Student: How does an antibody grip a site that mixes acidic side chains with hydrophobic ones? Carboxylates are costly to bury without polar partners, while nonpolar surfaces call for close packing. The site belongs to a Bacteroidia protein described as a nuclear pore complex subunit.

The target sequence is: MKDLYIDNTPSTPEINFKSSGHLSIKGKSLPEDPKKFYGPIFKWADNICAKEVELDIKLEYVNTSSSKRIIEFIKSLDNNRKIKKINLNWFYEADDPDMLEFGEMIQHSLRRTKSSYIEYEDSTE

The starting Fv, with its heavy and light chains, is: VH: QVQLVESGGGVVQPGRSLRLSCAASGFTLSSYNMHWVRQAPGKGLEWVALIYHYPNFKYYADSVKGRFTISRDNSKNTVYLQVNTLRAEDTALYYCARFYYSPFYLLDEDDDYWGQGTLVTVSS VL: QSVLTQPPSVSAAPGQMVTISCSGSSSIIGEDNLSWYQHLPGTAPKLLIYDFDTRPSGIPDRFSGSKSGTSVTLGITGLQTGDEADYYCGTYLYMQKTVVFGGGTKLTVL

The two are predicted to dock like this:
Amino acid sequence: MKDLYIDNTPSTPEINFKSSGHLSIKGKSLPEDPKKFYGPIFKWADNICAKEVELDIKLEYVNTSSSKRIIEFIKSLDNNRKIKKINLNWFYEADDPDMLEFGEMIQHSLRRTKSSYIEYEDSTE
Amino acid sequence: QVQLVESGGGVVQPGRSLRLSCAASGFTLSSYNMHWVRQAPGKGLEWVALIYHYPNFKYYADSVKGRFTISRDNSKNTVYLQVNTLRAEDTALYYCARFYYSPFYLLDEDDDYWGQGTLVTVSS
Amino acid sequence: QSVLTQPPSVSAAPGQMVTISCSGSSSIIGEDNLSWYQHLPGTAPKLLIYDFDTRPSGIPDRFSGSKSGTSVTLGITGLQTGDEADYYCGTYLYMQKTVVFGGGTKLTVL
């Protein structure tokens, strides 16, 4: 199983999925075709071998169509019985209540994923 | 059942103040973001203010910044709008609403509730 | 003027179809959720469409929404006299943490 890496752009996040089970999605999500952009992460996760998954989500902005893809992805991990333990680390800026609410809303739809909400301060303007 | 009931409107002179109230029932106010929206006679809807369920986060339309203050009292399940330094253009029907305008609220129509409004008339 | 532009009025006969447009810049209508509201005289506004094209429960399928670039459209088929109302588009501006409504469109059923 190979790692999945997709470099960020001004409108798409960095994807860094390690075969060890450490997964991250970081940046801004405004792709014109979210299904096409996110397709590879679903395909990668179908073949996941890690028994424990740590998922870091650090989104500075996400549009509605991307939010649907991200929810579907997290739920697909939550439902994957090959994975014994799943932790979601949800990062949000201190002054962004919308991003915190998004993480909380996602958690309400999950059955066994443990969520942590990690506040950070913007180091740049 | 969810219900929002606004009160506190009336006829006032320019430069005066009112406090509008929105009594919520059928849900726990402390879990929800709340909005005020107004409609001037013969005009369209104008969003006025938002308070997040964390009371320190409040946002206002440019037309009312510095003059209006949104607040809540969760023990009374009530949202307030303090309307100060009233002007003729503030004459409107003021609605309290719990609605679906967050890009991250992926919940359906259950987040869309409006009251019937309270009328503020600013007249000399 | 609102940053969301709607025609001030539209009209059609019972049984016919109308469309109501809502347009704005790509920074307003690109990525954020957009809703349509019906405002009947003497009532509170009522949600018709959210997320550009999704109908809430209880809204008939003769109401529809669509998006093409920065232009959003409410379609109403099989017009009834009870559809005579004001119609608003509205969206949440995430960067500003504010809501904006269009100027409204008065539908007259002749």

Tutor: All structures and binding outcomes here are computational estimates, and none has been measured. Numbering runs sequentially along each chain, without an antibody scheme. At the start, heavy-chain N33 and H53 hydrogen-bond to target E101, while heavy-chain Y52 and light-chain Y92, Y94 and K97 surround target D96 and D98. Heavy-chain F104 lies against target V62, D98, M99 and F102.

Student: What does heavy-chain P55→R do in CDR-H2?

Tutor: Predicted binding is weaker. The proline has no consistent target contact, and the variant cannot be placed reliably. Proline may help shape the loop, but the contacts offer no explanation.

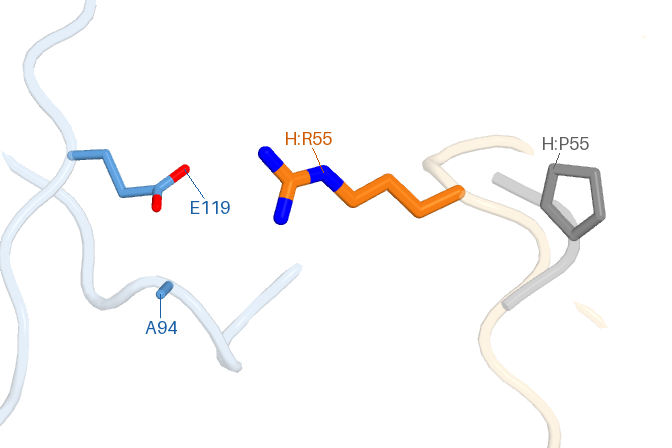
Heavy-chain P55→R is laid onto the earlier pose near target A94 and E119, with the old side chain gray, the new one orange and target residues blue. Throughout, dashed lines are the polar contacts of just the one model drawn; the text follows the consensus of the predictions, so the two can differ.

Student: And light-chain M95→K, in CDR-L3?

Tutor: This is a better predicted binder and becomes the incumbent, the design that further substitutions build on. Neither residue steadily touches the target. Elsewhere, light-chain E31 trades packing on target N63 for a backbone hydrogen bond to Y61, and light-chain D51 meets target T64. Heavy-chain P103 and F104 lose their contacts with target T64 and V62, respectively. Lysine's charge may suit the acidic site from a distance.

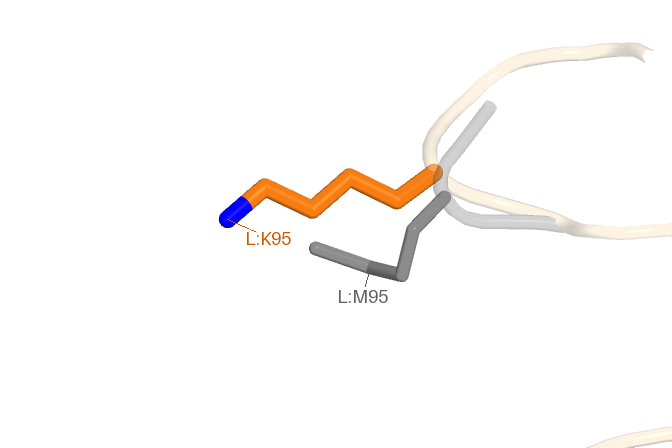
Light-chain M95→K is shown with no target residue close enough to draw.

Student: What about heavy-chain Y105→H + heavy-chain L107→V + light-chain Y94→T?

Tutor: Predicted binding is much weaker, with no dependable pose. The two CDR-H3 residues only graze target M105 in the incumbent, whereas light-chain Y94 packs against target Y61, D96 and D98 and hydrogen-bonds to D96. Losing that tyrosine is a plausible cause, though this step does not isolate it.

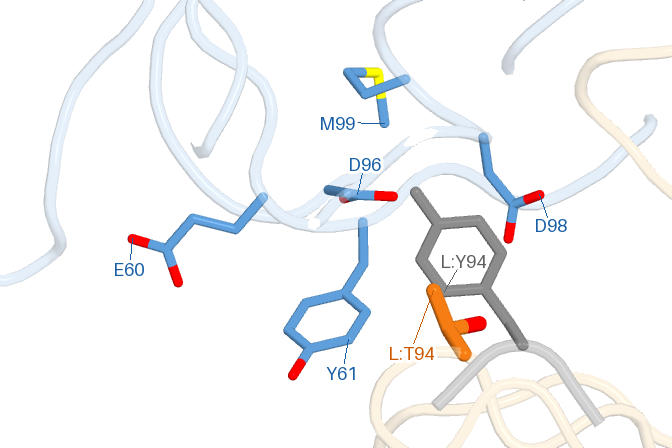
Light-chain Y94→T appears with target E60, Y61, D96, D98 and M99.

Student: How does light-chain G30→L fare in CDR-L1?

Tutor: Predicted binding is about the same, so the incumbent stays. Glycine makes no lasting contact and leucine only brushes target N63, so the added bulk apparently finds little to cover.

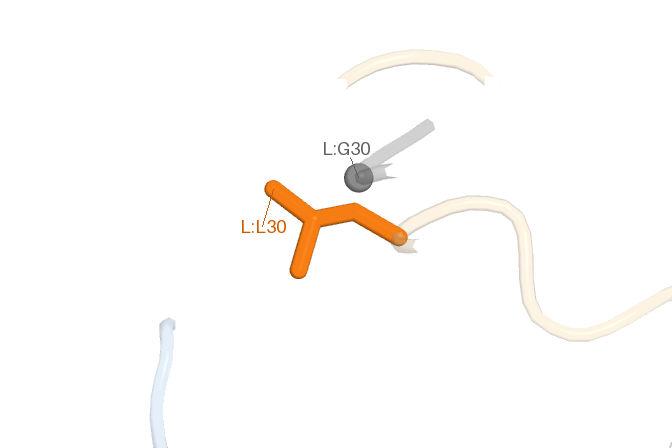
Light-chain G30→L has no target residue within drawing distance.

Student: Suppose CDR-H3 takes heavy-chain Y101→I + Y105→N + L106→F.

Tutor: Predicted binding is stronger, and all three are carried forward. Heavy-chain positions 105 and 106 give up faint contacts with target M105, and none of the new residues has a steady partner in this model. Their neighbours gain: heavy-chain P103 regains its backbone hydrogen bond to target T64, heavy-chain F104 meets target S67, and heavy-chain L107 reaches target I71. The loop may sit better, but no single substitution can take the credit.

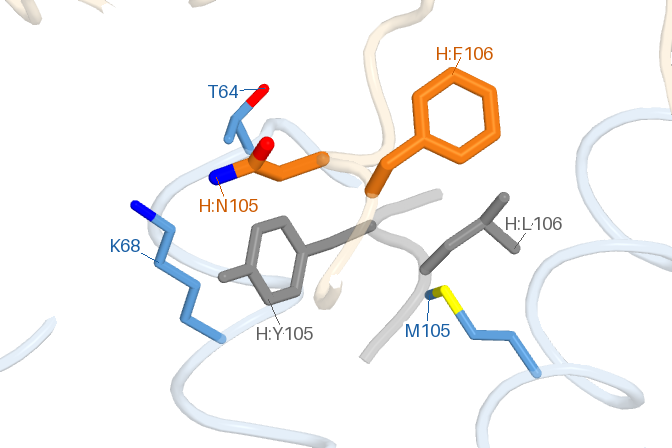
Heavy-chain L106→F + Y105→N are shown with target T64, K68 and M105.

Student: What comes of heavy-chain H53→D in CDR-H2?

Tutor: It gives a far poorer predicted binder with no reliable placement. Histidine hydrogen-bonds to target E101. Aspartate would replace that donor with a negative charge facing another carboxylate, which probably repels it.

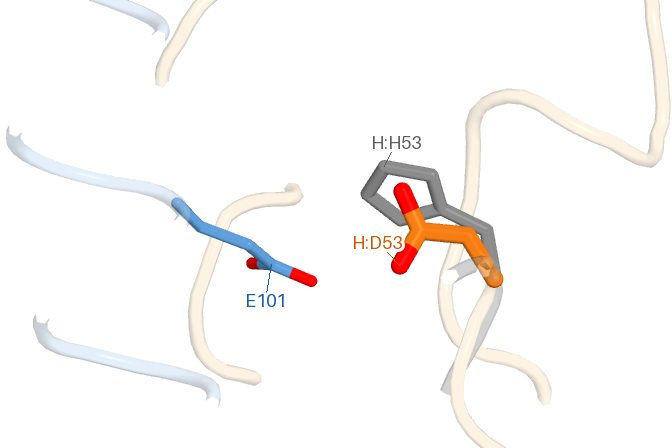
Heavy-chain H53→D is laid onto the earlier pose beside target E101.

Student: And next door, heavy-chain Y52→I?

Tutor: Predicted binding is much weaker, and the pose is uncertain. Tyrosine rests against target P97, D98 and E101 while hydrogen-bonding to D98. Isoleucine has neither the flat ring nor the hydroxyl, so it presumably cannot both cover and satisfy that acid.

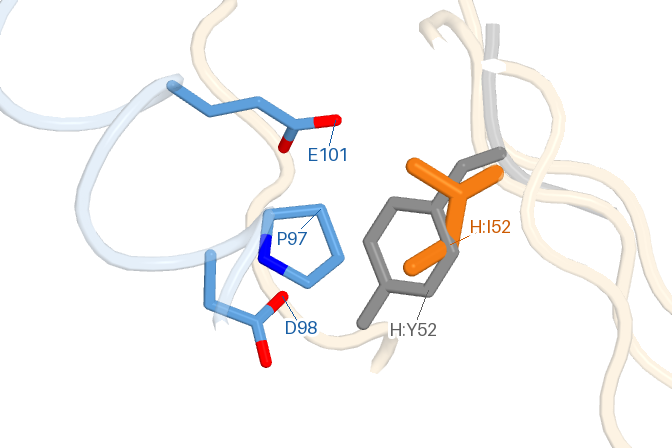
Heavy-chain Y52→I is overlaid on the earlier pose with target P97, D98 and E101.

Student: What happens with light-chain Y94→G?

Tutor: The variant is a much poorer predicted binder, again without a trustworthy pose. Glycine has no side chain to replace the packing on target Y61, D96 and D98 or the hydrogen bond to D96. This step isolates the tyrosine and supports the suspicion about the earlier threonine variant.

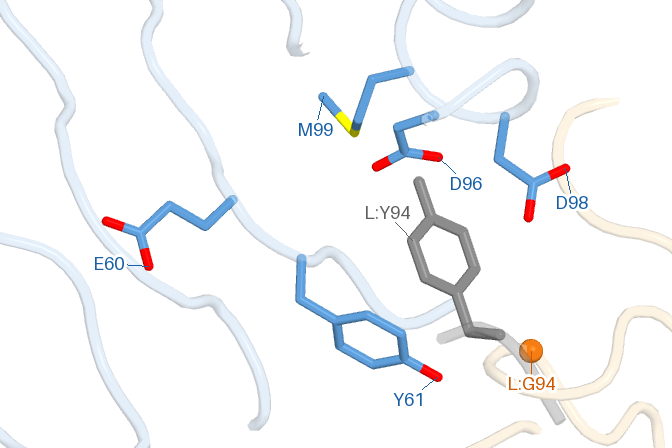
Light-chain Y94→G is drawn with target E60, Y61, D96, D98 and M99.

Student: How about heavy-chain D108→T in CDR-H3?

Tutor: Predicted binding is stronger, making this the incumbent. Aspartate has no regular contact, while threonine lightly touches target M105, and neighbouring heavy-chain L107 gains packing against target F102. Removing a negative charge near an acidic target may let the loop settle onto the hydrophobic patch.

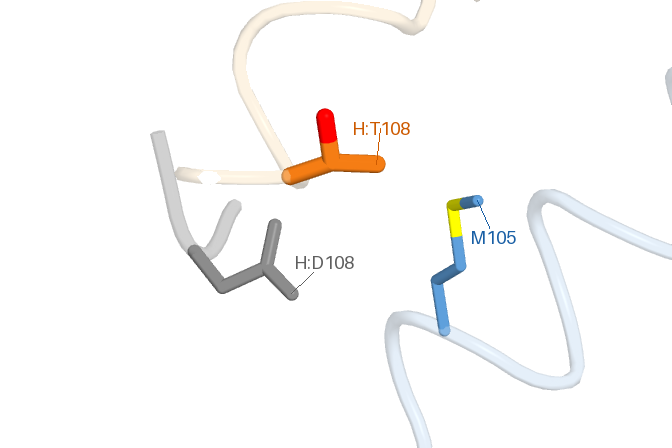
Heavy-chain D108→T is shown near target M105, with the old binder laid onto the new pose.

Student: What follows from heavy-chain S102→L + P103→L + L107→P in that loop?

Tutor: A far poorer predicted binder. The serine only skims target D98, but the original proline packs against target Y61 and makes a backbone hydrogen bond to T64, and the original leucine covers target I71, F102 and M105. No replacement holds a contact, and heavy-chain F104 leaves target S67. Moving a proline may reshape the loop, though the effects cannot be separated here.

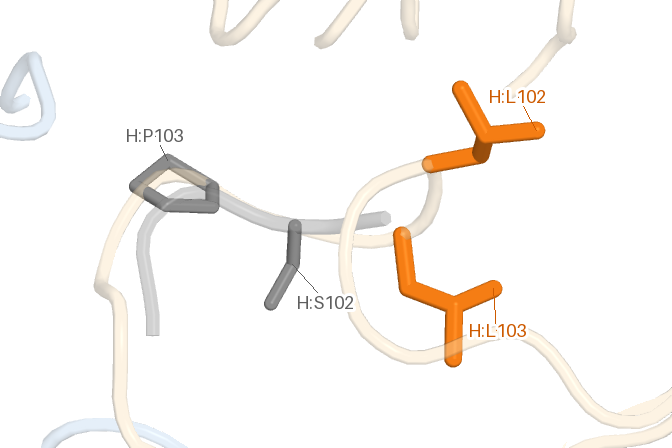
Heavy-chain P103→L + S102→L are shown with the old binder laid onto the new pose and no target residue near enough to draw.

Student: And heavy-chain H53→T + heavy-chain Y54→G + light-chain D32→H?

Tutor: Predicted binding is far weaker. Heavy-chain position 53 loses its hydrogen bond to target E101, and position 54 loses both its packing on target P97 and L100 and its bond to E104. In CDR-L1, a marginal contact with target Y61 disappears. The CDR-H2 losses look the likelier cause, since they take partners from two glutamates.

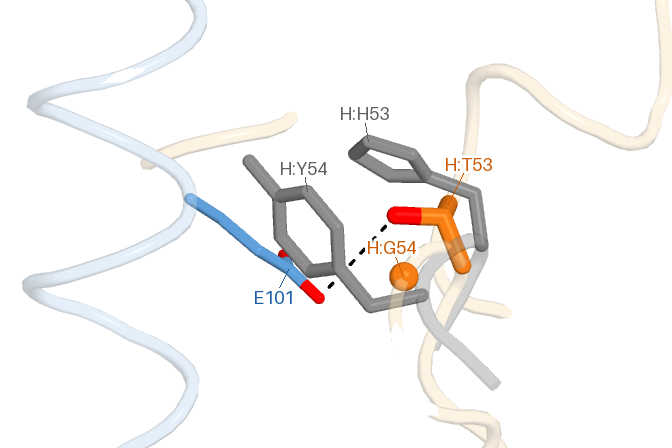
Heavy-chain Y54→G + H53→T appear near target E101, with the old binder laid onto the new pose.

Student: Where does heavy-chain F57→M + Y100→V + S102→R lead?

Tutor: To much weaker predicted binding. In CDR-H2, methionine keeps phenylalanine's contact with target P97 but loses D95. In CDR-H3, valine drops faint contacts with target E101 and M105, and arginine merely grazes E101, forming no salt bridge. Heavy-chain H53 loses its bond to target E101, and heavy-chain P103 shifts from target Y61 and T64 to D98. Heavy-chain P55 gains target P97, but that apparently cannot offset the disrupted hydrogen bonds.

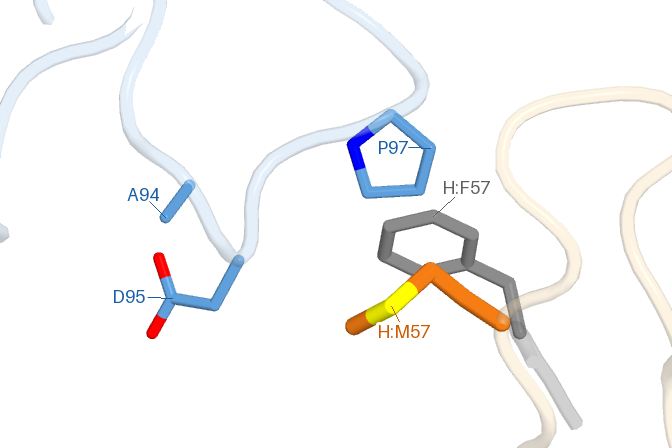
Heavy-chain F57→M is shown with target A94, D95 and P97.

Student: What of heavy-chain Y54→M + heavy-chain L107→P + light-chain N33→V?

Tutor: That is a poorer predicted binder. Methionine preserves packing on target P97 and L100 but lacks the hydroxyl that bonds to E104. Proline abandons target I71, F102 and M105, and the CDR-L1 valine loses a slight touch on target T64. Heavy-chain F57 also slips off target D95. Any of these losses could contribute.

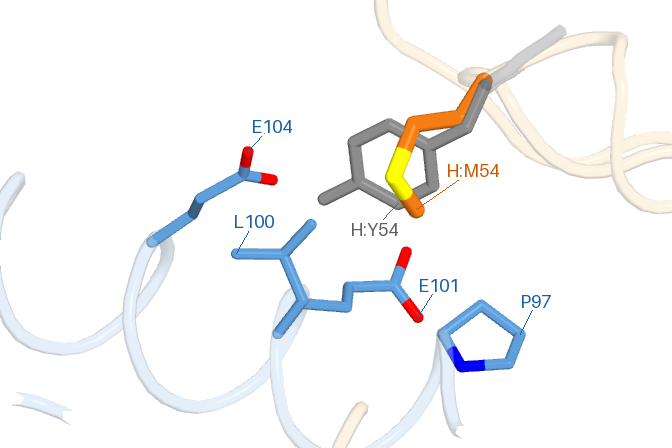
Heavy-chain Y54→M appears with target P97, L100, E101 and E104.

Student: And heavy-chain L107→P alone?

Tutor: Predicted binding is much weaker. Leucine's packing on target I71, F102 and M105 vanishes. Heavy-chain F104 and F106 lose target S67, and heavy-chain Y54 loses target L100, although heavy-chain F104 gains target M99. Proline probably removes a hydrophobic anchor and distorts the loop. The contacts do not explain why the preceding combination suffers less.

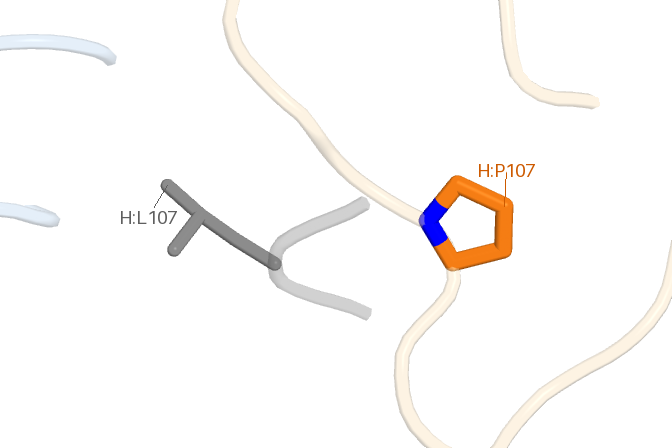
Heavy-chain L107→P is shown with the old binder laid onto the new pose and no target residue in drawing range.

Student: How does heavy-chain N33→Y turn out in CDR-H1?

Tutor: It makes a far poorer predicted binder. Asparagine hydrogen-bonds to target E101, whereas tyrosine only leans against it. Covering a carboxylate without bonding to it is likely to be costly.

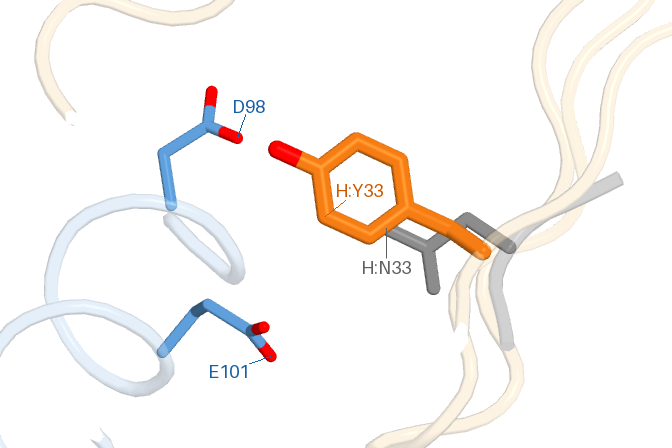
Heavy-chain N33→Y is drawn with target D98 and E101.

Student: What about heavy-chain F106→L, restoring the starting residue?

Tutor: Predicted binding is far weaker. In the current incumbent, phenylalanine lies along target T64, S67 and K68. Leucine instead turns to target I71, F102 and M105, the patch used by heavy-chain L107, which loses target F102. Heavy-chain P103 also loses packing on target Y61, as does light-chain K97 on target D96. In this version of the loop, the two leucines may compete for one surface.

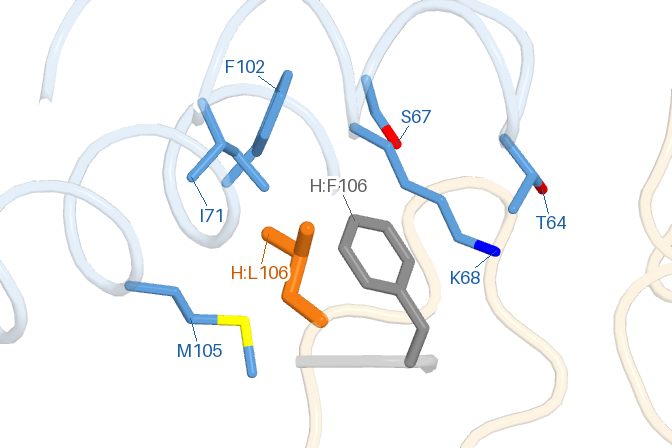
Heavy-chain F106→L appears with target T64, S67, K68, I71, F102 and M105.

Student: And light-chain D51→Q in CDR-L2?

Tutor: Predicted binding is essentially unchanged, so the incumbent remains. Glutamine keeps the packing on target T64 and adds a hydrogen bond to K68, while CDR-L1 gains contacts with target Y61, N63 and T64. However, heavy-chain Y54 loses target L100 and heavy-chain P103 loses target Y61. The gains and losses may cancel.

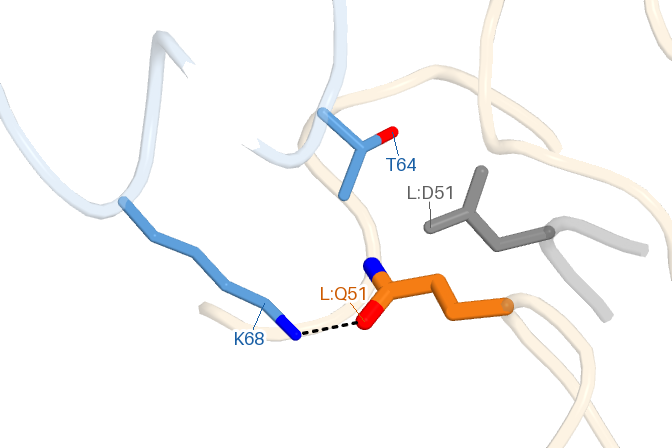
Light-chain D51→Q is shown with target T64 and K68.

Student: Which design is best overall?

Tutor: The one carrying light-chain M95→K and heavy-chain Y101→I + Y105→N + L106→F + D108→T. It is a far better predicted binder than the start, though confidence in its modelled interface is only moderate.

Its sequence is: VH: QVQLVESGGGVVQPGRSLRLSCAASGFTLSSYNMHWVRQAPGKGLEWVALIYHYPNFKYYADSVKGRFTISRDNSKNTVYLQVNTLRAEDTALYYCARFYISPFNFLTEDDDYWGQGTLVTVSS VL: QSVLTQPPSVSAAPGQMVTISCSGSSSIIGEDNLSWYQHLPGTAPKLLIYDFDTRPSGIPDRFSGSKSGTSVTLGITGLQTGDEADYYCGTYLYKQKTVVFGGGTKLTVL

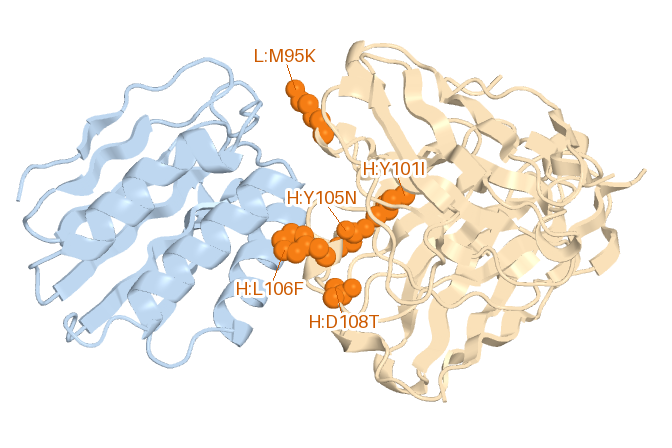
The whole final complex shows the target in pale blue and the binder in pale orange, with side chains that differ from the start as orange spheres.

Student: So what does this target want from a binder?

Tutor: The predictions favor well-placed polar partners for its acids. Heavy-chain N33 and H53 serve target E101, and heavy-chain Y54 serves target E104. Around target D96 and D98, heavy-chain Y52 and light-chain Y92 and Y94 combine ring packing with hydrogen bonds, while light-chain K97 supplies salt bridges.

They also favor hydrophobic side chains spread over the adjoining surface: heavy-chain F57 on target P97, heavy-chain F104 on target V62 and F102, an aromatic ring at heavy-chain 106 along target T64, S67 and K68, and leucine at heavy-chain 107 on target I71, F102 and M105. At the edges, they prefer lysine to methionine at light-chain 95 and threonine to aspartate at heavy-chain 108.

They disfavor facing target E101 with an acid, trading its hydrogen bonds for bulk, stripping the tyrosines from target D96 and D98, swapping heavy-chain P55 for arginine, or putting proline at heavy-chain 107.